# Mutations in a nanobody designed against a PemK/MazF family toxin

The target is a bacterial PemK/MazF family toxin from a type II toxin-antitoxin system. The site addressed by the binder, a 119-residue nanobody, comprises a helix bearing acidic, polar and hydrophobic side chains, together with a neighbouring, largely nonpolar stretch of loop and strand.

Target sequence: MHLSASLCVVSKDLFNRSTGLAIVCPITNTDRVFPFHVPIPKDSKLTGFIMVEQVKSVDFHSRRAKRIEHGNDELHSDVLSILDACIY

Starting nanobody: QVQLVESGGGLVQAGGSLRLSCAASGSSSDYLSDGWYRQAPGKQRELVATIYRSGGTEYADSVKGRFTISRDNAKNTVYLQMNSLKPEDTAVYYCRHNERSGYYLDYYWGQGTQVTVSS

In silico complex, binder last:
């Protein structure tokens, strides 16, 4: 999982390369007390909240230059835990 | 409050197997996921495996095909079956439990269990 200034990429590299797409969750700086938002950890270079309920696909190639930081495993699991609960 | 108790660690020779257990008490019905993490001396803690409420799983590339995460919902316990162990798997293993508390995510960590794989 990697983060940009405005997006959290949740899709695997094989999916991204095979389709030319990335599955992403947008990042907001607005703290809404909302069950589908995951806060970015304080020790990250980025700040904000990952809006899992706004998951979408985007063109993977147009987003490659904006990668700023790799998301940690804990954040990845938290985002996917919410996404899983949204579907199942 | 959720409390996690890990067990099953120990010393084992390369190629051997261990099964870790993590029993949770005080967990709510809004359980989301459980995971196993590990930390070797001088290294950052890394994800080993996650199991989601749906039953979906994820594994670190270094353990795929050798480790299996599973959960017994009746016992509120998550397991990590570790086969074909390598010296590189030596670490303290921690369980992590994630659940929703109202509008917030809560996560809990166990105290850790040592796994040592000798060559």
């Amino acid at each position: 999982m990697h983060l940009s200034a405005s997006l959290c990429v949740v899709s695997k590299d094989l999916f991204n390369r095979s389709t030319g797409l990335a599955i992403v969750c947008p990042i907001t700086n607005t703290d809404r007390v909302f069950p589908f938002h995951v806060p970015i950890p304080k020790d990250s270079k980025l700040t904000g909240f990952i809006m899992v309920e706004q998951v979408k696909s985007v063109d993977f190639h147009s987003r490659r230059a904006k990668r700023i930081e790799h998301g940690n495993d804990e954040l990845h699991s938290d985002v996917l835990s919410i996404l899983d609960a949204c579907i199942y | 409050q959720v409390q996690l108790v890990e067990s099953g660690g120990g010393l084992v020779q390369a190629g051997g197997s261990l099964r870790l257990s993590c029993a949770a008490s005080g967990s709510s019905s809004d359980y989301l996921s459980d995971g196993w993490y590990r930390q070797a001396p001088g290294k950052q803690r890394e994800l080993v495996a996650t199991i989601y409420r749906s039953g979906g799983t994820e594994y670190a590339d270094s353990v795929k095909g050798r480790f299996t995460i599973s959960r017994d919902n009746a016992k509120n316990t998550v397991y990590l079956q570790m086969n074909s162990l390598k010296p590189e798997d030596t670490a303290v293993y921690y369980c992590r439990h994630n659940e929703r508390s109202g509008y917030y995510l809560d996560y809990y960590w166990g105290q850790g269990t040592q796994v040592t794989v000798s060559s």

Numbering is sequential along each chain and follows no antibody scheme. All structures and binding outcomes described here are computed, and none comes from measurement. Each candidate is made from and compared with the working design, the best so far, and its mutations are carried forward only where stated.

## Y52Q and Y104V

Binder Tyr52 in CDR2 rests against target Leu80, Ser81 and Asp84, and binder Tyr104 in CDR3 against target Val33. The prediction flags Y52Q with Y104V as a possible affinity loss. No reliable pose emerges. Lost aromatic surface is a plausible cause, although either mutation could be responsible.

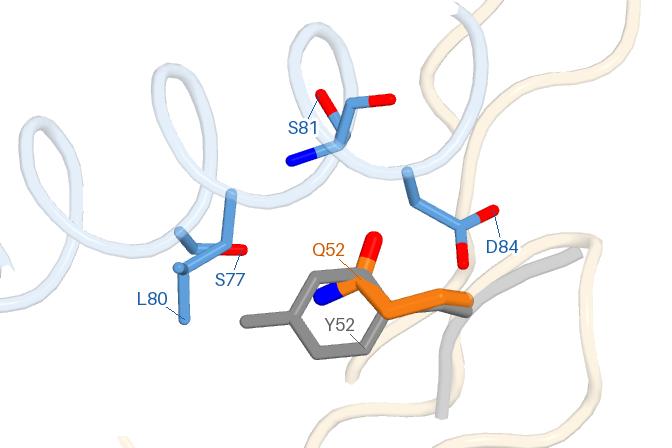
Y52Q beside target Ser77, Leu80, Ser81 and Asp84, with the old side chain gray, the new one orange and target residues blue. These views use one predicted model apiece and draw its polar contacts as dashes; the text counts only contacts that most of the models share.

## Y103F

Y103F removes the hydroxyl from binder Tyr103, a CDR3 residue lying against target Pro35. The predicted effect on binding is negligible. Phenylalanine keeps the contact, suggesting that the hydroxyl adds little.

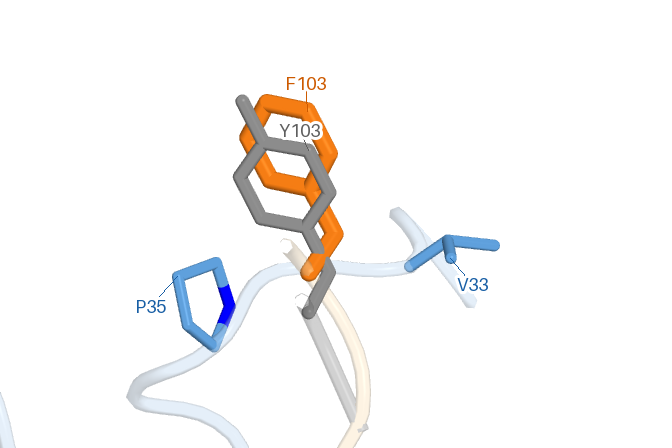
Y103F beside target Val33 and Pro35.

## Y52S and R96K

Y52S removes the ring covering target Leu80, Ser81 and Asp84. R96K replaces a CDR3 arginine that contacts target Glu74 and forms a salt bridge with target Asp78. Versus the working design, this candidate is predicted to be the weaker binder. It cannot be placed with confidence. Lysine preserves the charge, so the missing ring or arginine's particular geometry may explain the loss.

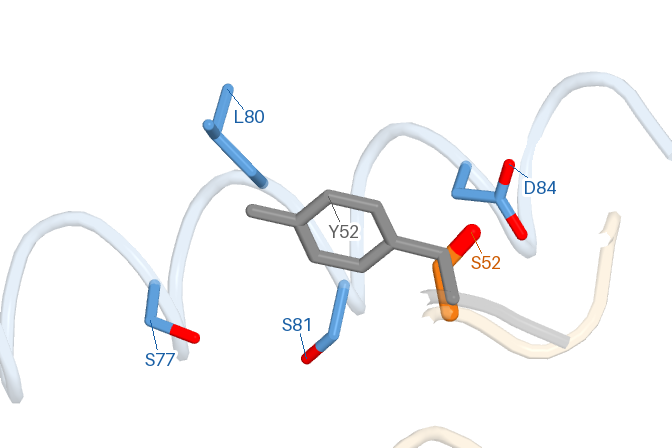
Y52S beside target Ser77, Leu80, Ser81 and Asp84.

## Y104F

Binder Tyr104 leans on target Val33. Following Y104F, the modelled complex shows essentially unchanged binding. The ring still meets the valine, a nonpolar contact that presumably needs no hydroxyl.

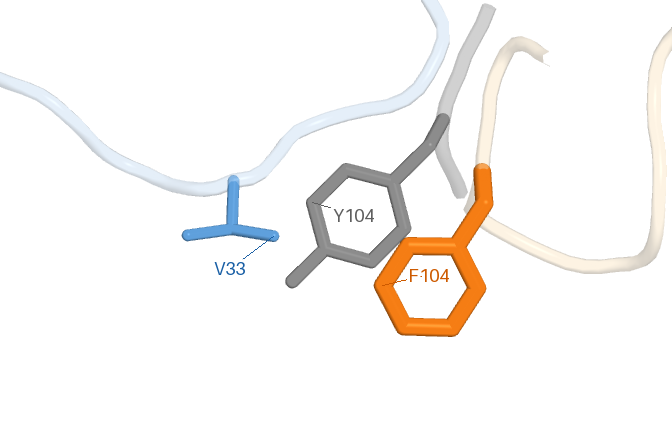
Y104F beside target Val33.

## N98L

Binder Asn98 in CDR3 only grazes target Asp78 and Ser81. The prediction flags N98L as a possible affinity gain, and the mutation enters the working design. Leucine settles against target Asp78, while binder Arg96 loses its packing against target Glu74 but forms salt bridges with both acids. The larger, nonpolar side chain probably fills the space beside the helix better.

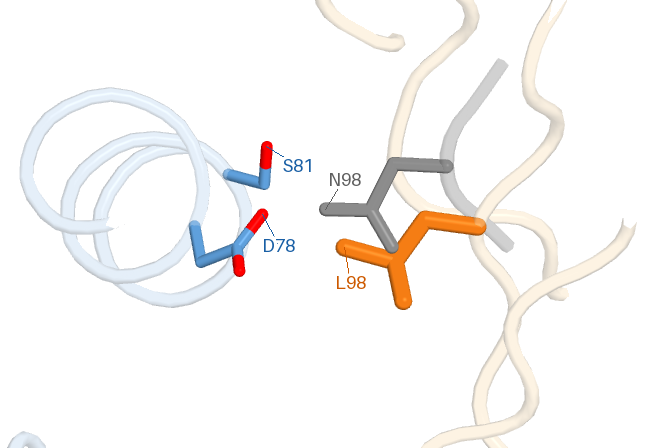
N98L beside target Asp78 and Ser81.

## Y103I

Binder Tyr103 now only brushes target Val33, Phe34 and Pro35. Y103I is predicted to do little to binding. Isoleucine packs against target Val33 without evident benefit, which suggests a tolerant, peripheral position.

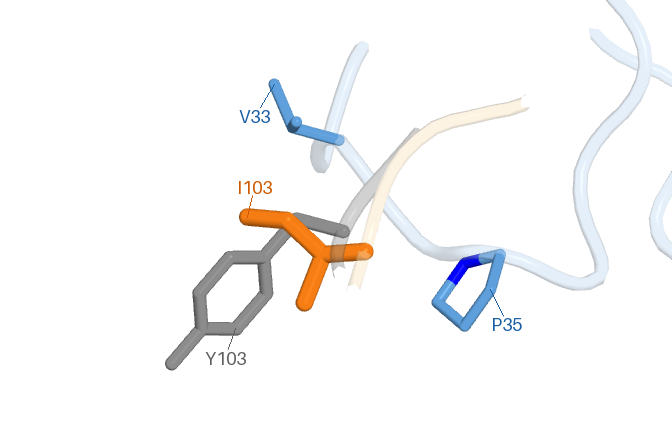
Y103I beside target Val33 and Pro35.

## R96G and Y103R

R96G removes the side chain bridging target Glu74 and Asp78, and Y103R places a charge where tyrosine skims target Val33, Phe34 and Pro35. This candidate is expected to bind far more weakly than the working design. Its pose is unresolved. Loss of the salt bridges is a likely cause, though an arginine beside the nonpolar loop may contribute.

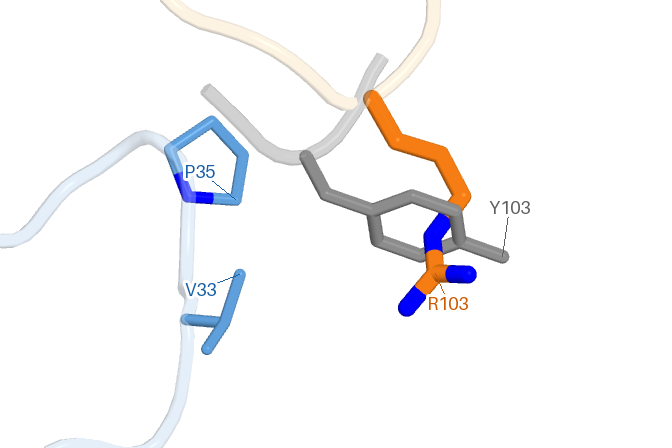
Y103R laid onto the working design's pose, beside target Val33 and Pro35.

## S33A, S54Y and Y107M

Binder Ser33 in CDR1 hydrogen-bonds to target Ser81. Binder Ser54 in CDR2 makes backbone and side-chain hydrogen bonds with target Asp84 and touches target Tyr88, while binder Tyr107 in CDR3 just reaches target Asp78. Following S33A, S54Y and Y107M, the modelled complex shows severely impaired binding. No dependable pose is found. Alanine has no hydroxyl and tyrosine may crowd a space suited to serine, but the three effects cannot be separated.

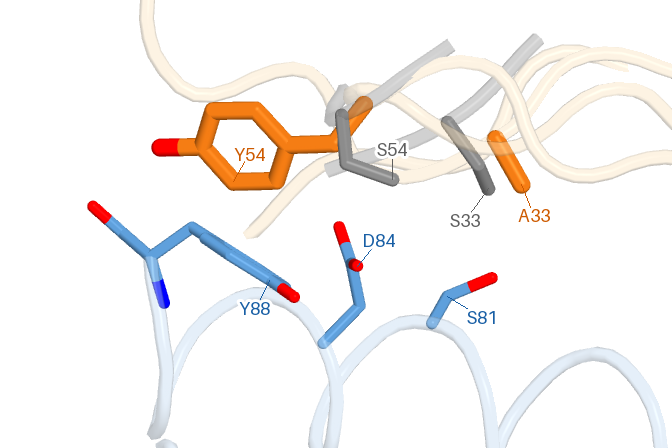
S54Y and S33A beside target Ser81, Asp84 and Tyr88.

## R96S

Binder Arg96 pairs with target Glu74 and Asp78. The prediction flags R96S as a possible large affinity loss, and the nanobody has no well-defined placement. This single mutation isolates the arginine's importance, probably because a short, neutral serine cannot complement the two carboxylates.

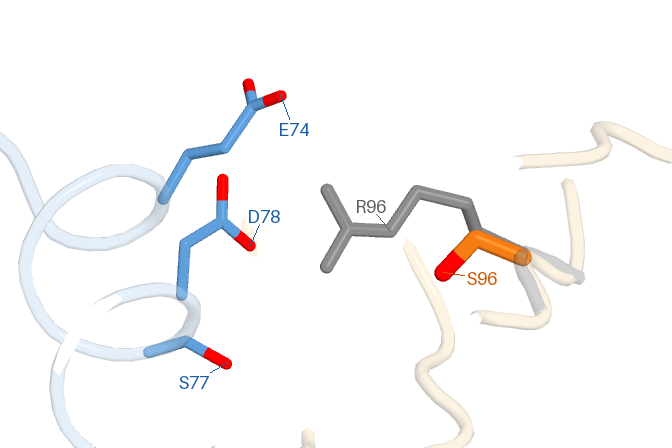
R96S laid onto the working design's pose, beside target Glu74, Ser77 and Asp78.

## T50F, R100Q and Y104I

Binder Thr50 in CDR2 hydrogen-bonds to target Ser77. In CDR3, Arg100 lies against target Pro35 and Phe36, and Tyr104 against target Val33. Together, T50F, R100Q and Y104I are predicted to reduce binding sharply, leaving no credible pose. Phenylalanine cannot make threonine's hydrogen bond and may be too bulky, although altered loop contacts could also matter.

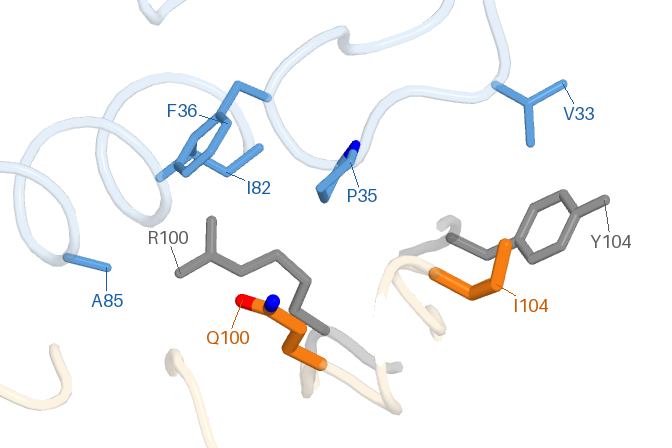
R100Q and Y104I beside target Val33, Pro35, Phe36, Ile82 and Ala85.

## L32F and Y52F

Binder Leu32 in CDR1 makes marginal contact with target Ser81, Ile82 and Ala85, while binder Tyr52 covers target Leu80, Ser81 and Asp84. Versus the working design, the candidate with L32F and Y52F is predicted to be the stronger binder, and both mutations are retained.

Binder Phe32 nestles against target Phe36, Ser81, Ile82 and Ala85, and binder Phe52 preserves the tyrosine's contacts. Leu105 in CDR3 also gains contact with target Pro35 and Val38. Better hydrophobic filling between helix and loop is the likely explanation, though neither mutation is tested alone.

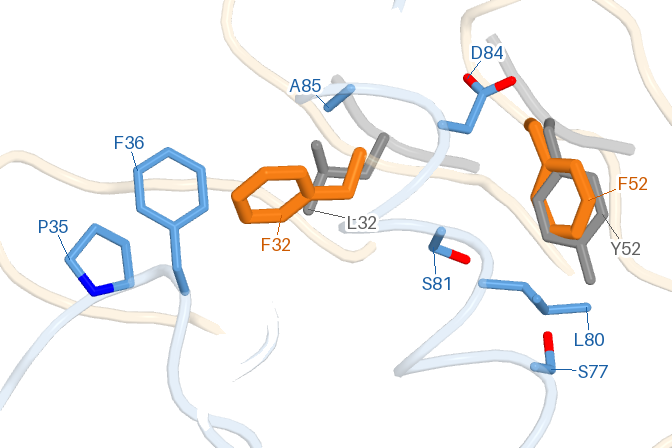
Y52F and L32F beside target Pro35, Phe36, Leu80, Ser81, Asp84 and Ala85.

## S33P

Binder Ser33 hydrogen-bonds to target Ser81. Following S33P, the modelled complex shows greatly impaired binding. Proline makes no stable contact and the pose shifts, separating binder Phe32 from target Phe36, Ser81 and Ile82. New contacts from binder Leu47 to target Glu74 and Ser77, and from binder Arg53 to target Tyr88, do not compensate. Proline lacks both a hydroxyl and a backbone NH, and may distort CDR1.

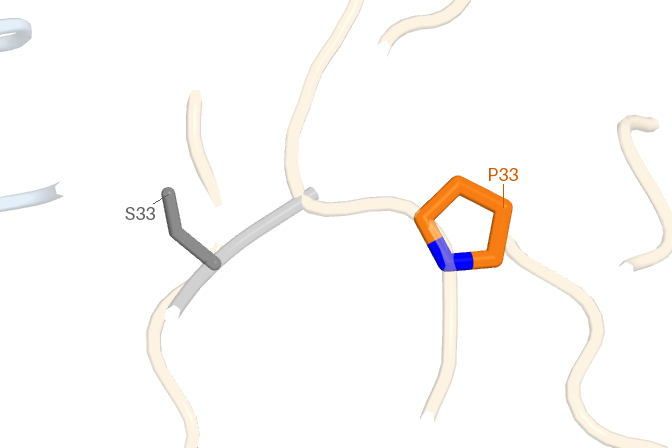
S33P, with the earlier binder laid onto the candidate's pose and no target residues drawn.

## S33H, L105M and Y107L

Binder Ser33 bonds to target Ser81, and binder Leu105 sits against target Pro35, Val38 and Ile82. Binder Tyr107 lightly touches target Val38, Pro39 and Asp78. The prediction flags S33H, L105M and Y107L together as a possible large affinity loss. The pose is uncertain. Histidine may not fit against the helix, or flexible methionine may pack less well, but no single mutation can be blamed.

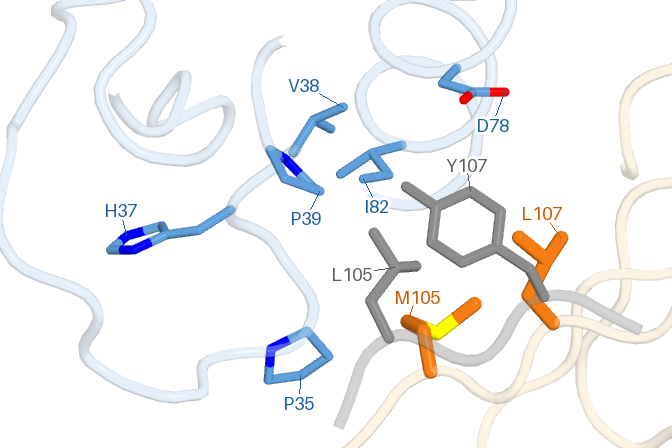
L105M and Y107L laid onto the working design's pose, beside target Pro35, His37, Val38, Pro39, Asp78 and Ile82.

## Y31S, E99Q and Y107K

Binder Tyr31 in CDR1 and Glu99 in CDR3 have no persistent target contacts, and binder Tyr107 skims target Val38, Pro39 and Asp78. The combination of Y31S, E99Q and Y107K is predicted to enhance binding, and all three are carried forward.

Binder Lys107 forms a salt bridge with target Asp78, while the other two mutated residues remain unengaged. Framework Leu47 gains a backbone hydrogen bond with target Asp73, and binder Arg96 and Trp109 regain packing against target Glu74. A more positive CDR3 plausibly suits the acidic helix, but the gain belongs to the set.

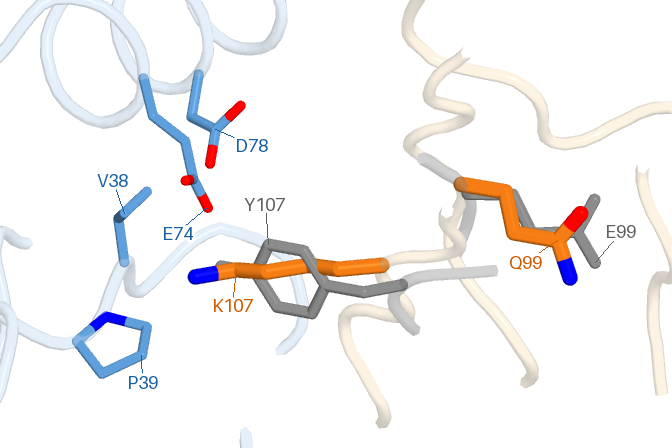
Y107K and E99Q with target Val38, Pro39, Glu74 and Asp78.

## L98I, Y103N and K107Y

Binder Leu98 packs against target Asp78, with which binder Lys107 forms a salt bridge. Binder Tyr103 grazes target Val33, Phe34 and Pro35. Following L98I, Y103N and K107Y, the modelled complex shows about the same binding, so the working design stands.

Isoleucine and asparagine reproduce their predecessors' contacts. The restored tyrosine touches the target only lightly, and the salt bridge disappears along with the contacts just gained by binder Leu47, Arg96 and Trp109. The contacts do not explain the even result, which cautions against crediting lysine alone for the preceding gain.

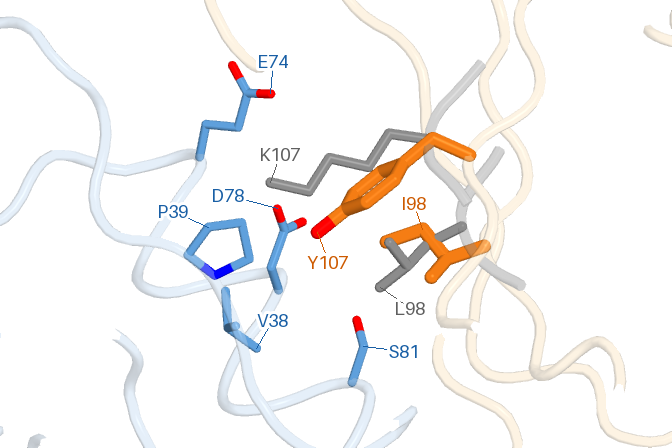
K107Y and L98I beside target Val38, Pro39, Glu74, Asp78 and Ser81.

## F52S, R96Y and K107W

Binder Phe52 covers target Leu80, Ser81 and Asp84. Binder Arg96 pairs with target Glu74 and Asp78, and binder Lys107 with the latter. With F52S, R96Y and K107W, the candidate is expected to be a far weaker binder than the working design. No trustworthy pose results, plausibly because a packing ring and two complementary charges vanish together.

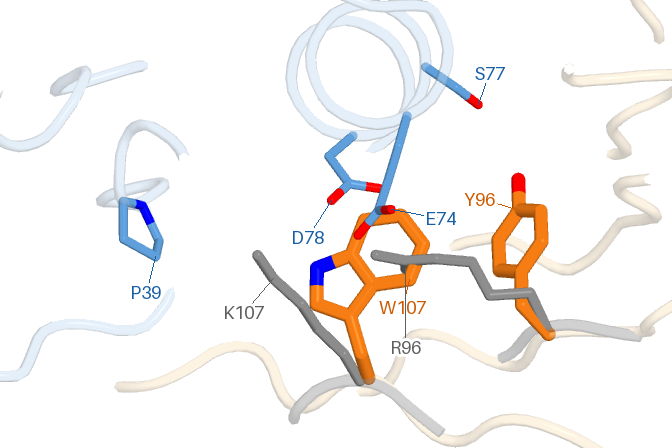
K107W and R96Y laid onto the working design's pose, beside target Pro39, Glu74, Ser77 and Asp78.

## F32L and S33G

Binder Phe32 contacts target Phe36, Ser81, Ile82 and Ala85, and binder Ser33 hydrogen-bonds to target Ser81. The prediction flags F32L with S33G as a possible affinity loss. Leucine scarcely reaches the helix, and glycine makes no lasting contact. Binder Lys107 gains a salt bridge with target Glu74, but binder Leu105 and Trp109 lose their packing against target Pro35 and Glu74, respectively. Poorer filling and the missing hydrogen bond may both contribute.

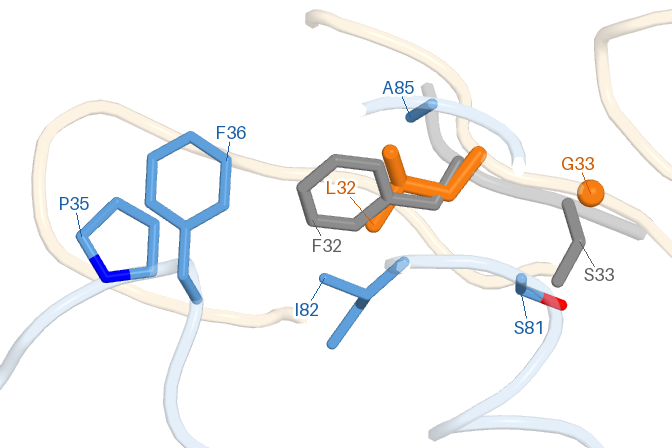
F32L and S33G beside target Pro35, Phe36, Ser81, Ile82 and Ala85.

## The resulting design

The best design carries Y31S, L32F, Y52F, N98L, E99Q and Y107K. It is predicted to bind far better than the starting nanobody, and its interface is modelled with moderate confidence.

Final sequence: QVQLVESGGGLVQAGGSLRLSCAASGSSSDSFSDGWYRQAPGKQRELVATIFRSGGTEYADSVKGRFTISRDNAKNTVYLQMNSLKPEDTAVYYCRHLQRSGYYLDKYWGQGTQVTVSS

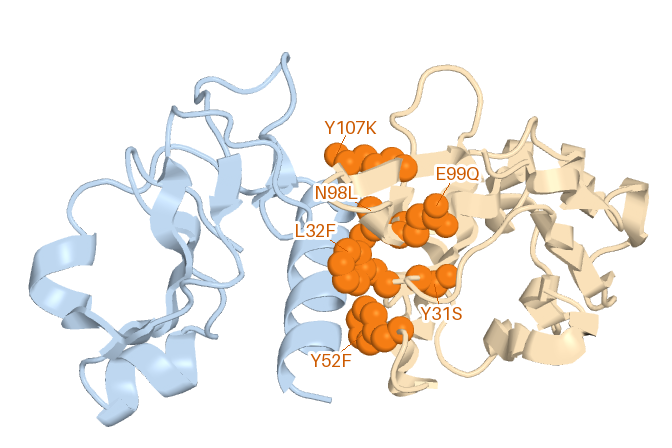
The whole complex, with the target pale blue, the binder pale orange and side chains that differ from the start as orange spheres.

## What the target wants from a binder

The predictions favor positive charge opposite target Glu74 and Asp78. The clearest evidence is for binder Arg96, since every candidate replacing it fares worse, including R96S alone. Binder Lys107 adds a salt bridge but appears less necessary. Framework Tyr37, Arg45, Leu47 and Trp109 also engage this acidic end of the helix, though they remain untested.

Nonpolar packing is favored alongside these charges. Leucine is preferred to asparagine at binder position 98. Combined mutations point to phenylalanine at binder position 32, between the target's helix and loop, and an aromatic ring at binder position 52, over target Leu80. Binder Leu105 also spans helix and loop. At the edge, binder position 103 tolerates phenylalanine, isoleucine and, in combination, asparagine, while 104 accepts tyrosine or phenylalanine.

Small hydroxyl side chains appear to suit binder positions 33, 50 and 54, which hydrogen-bond to target Ser81, Ser77 and Asp84, respectively, although most of this evidence comes from combined mutations. The predictions favor avoiding bulky residues at those three binder positions, proline at 33, loss of the ring at 52 and loss of the arginine at 96.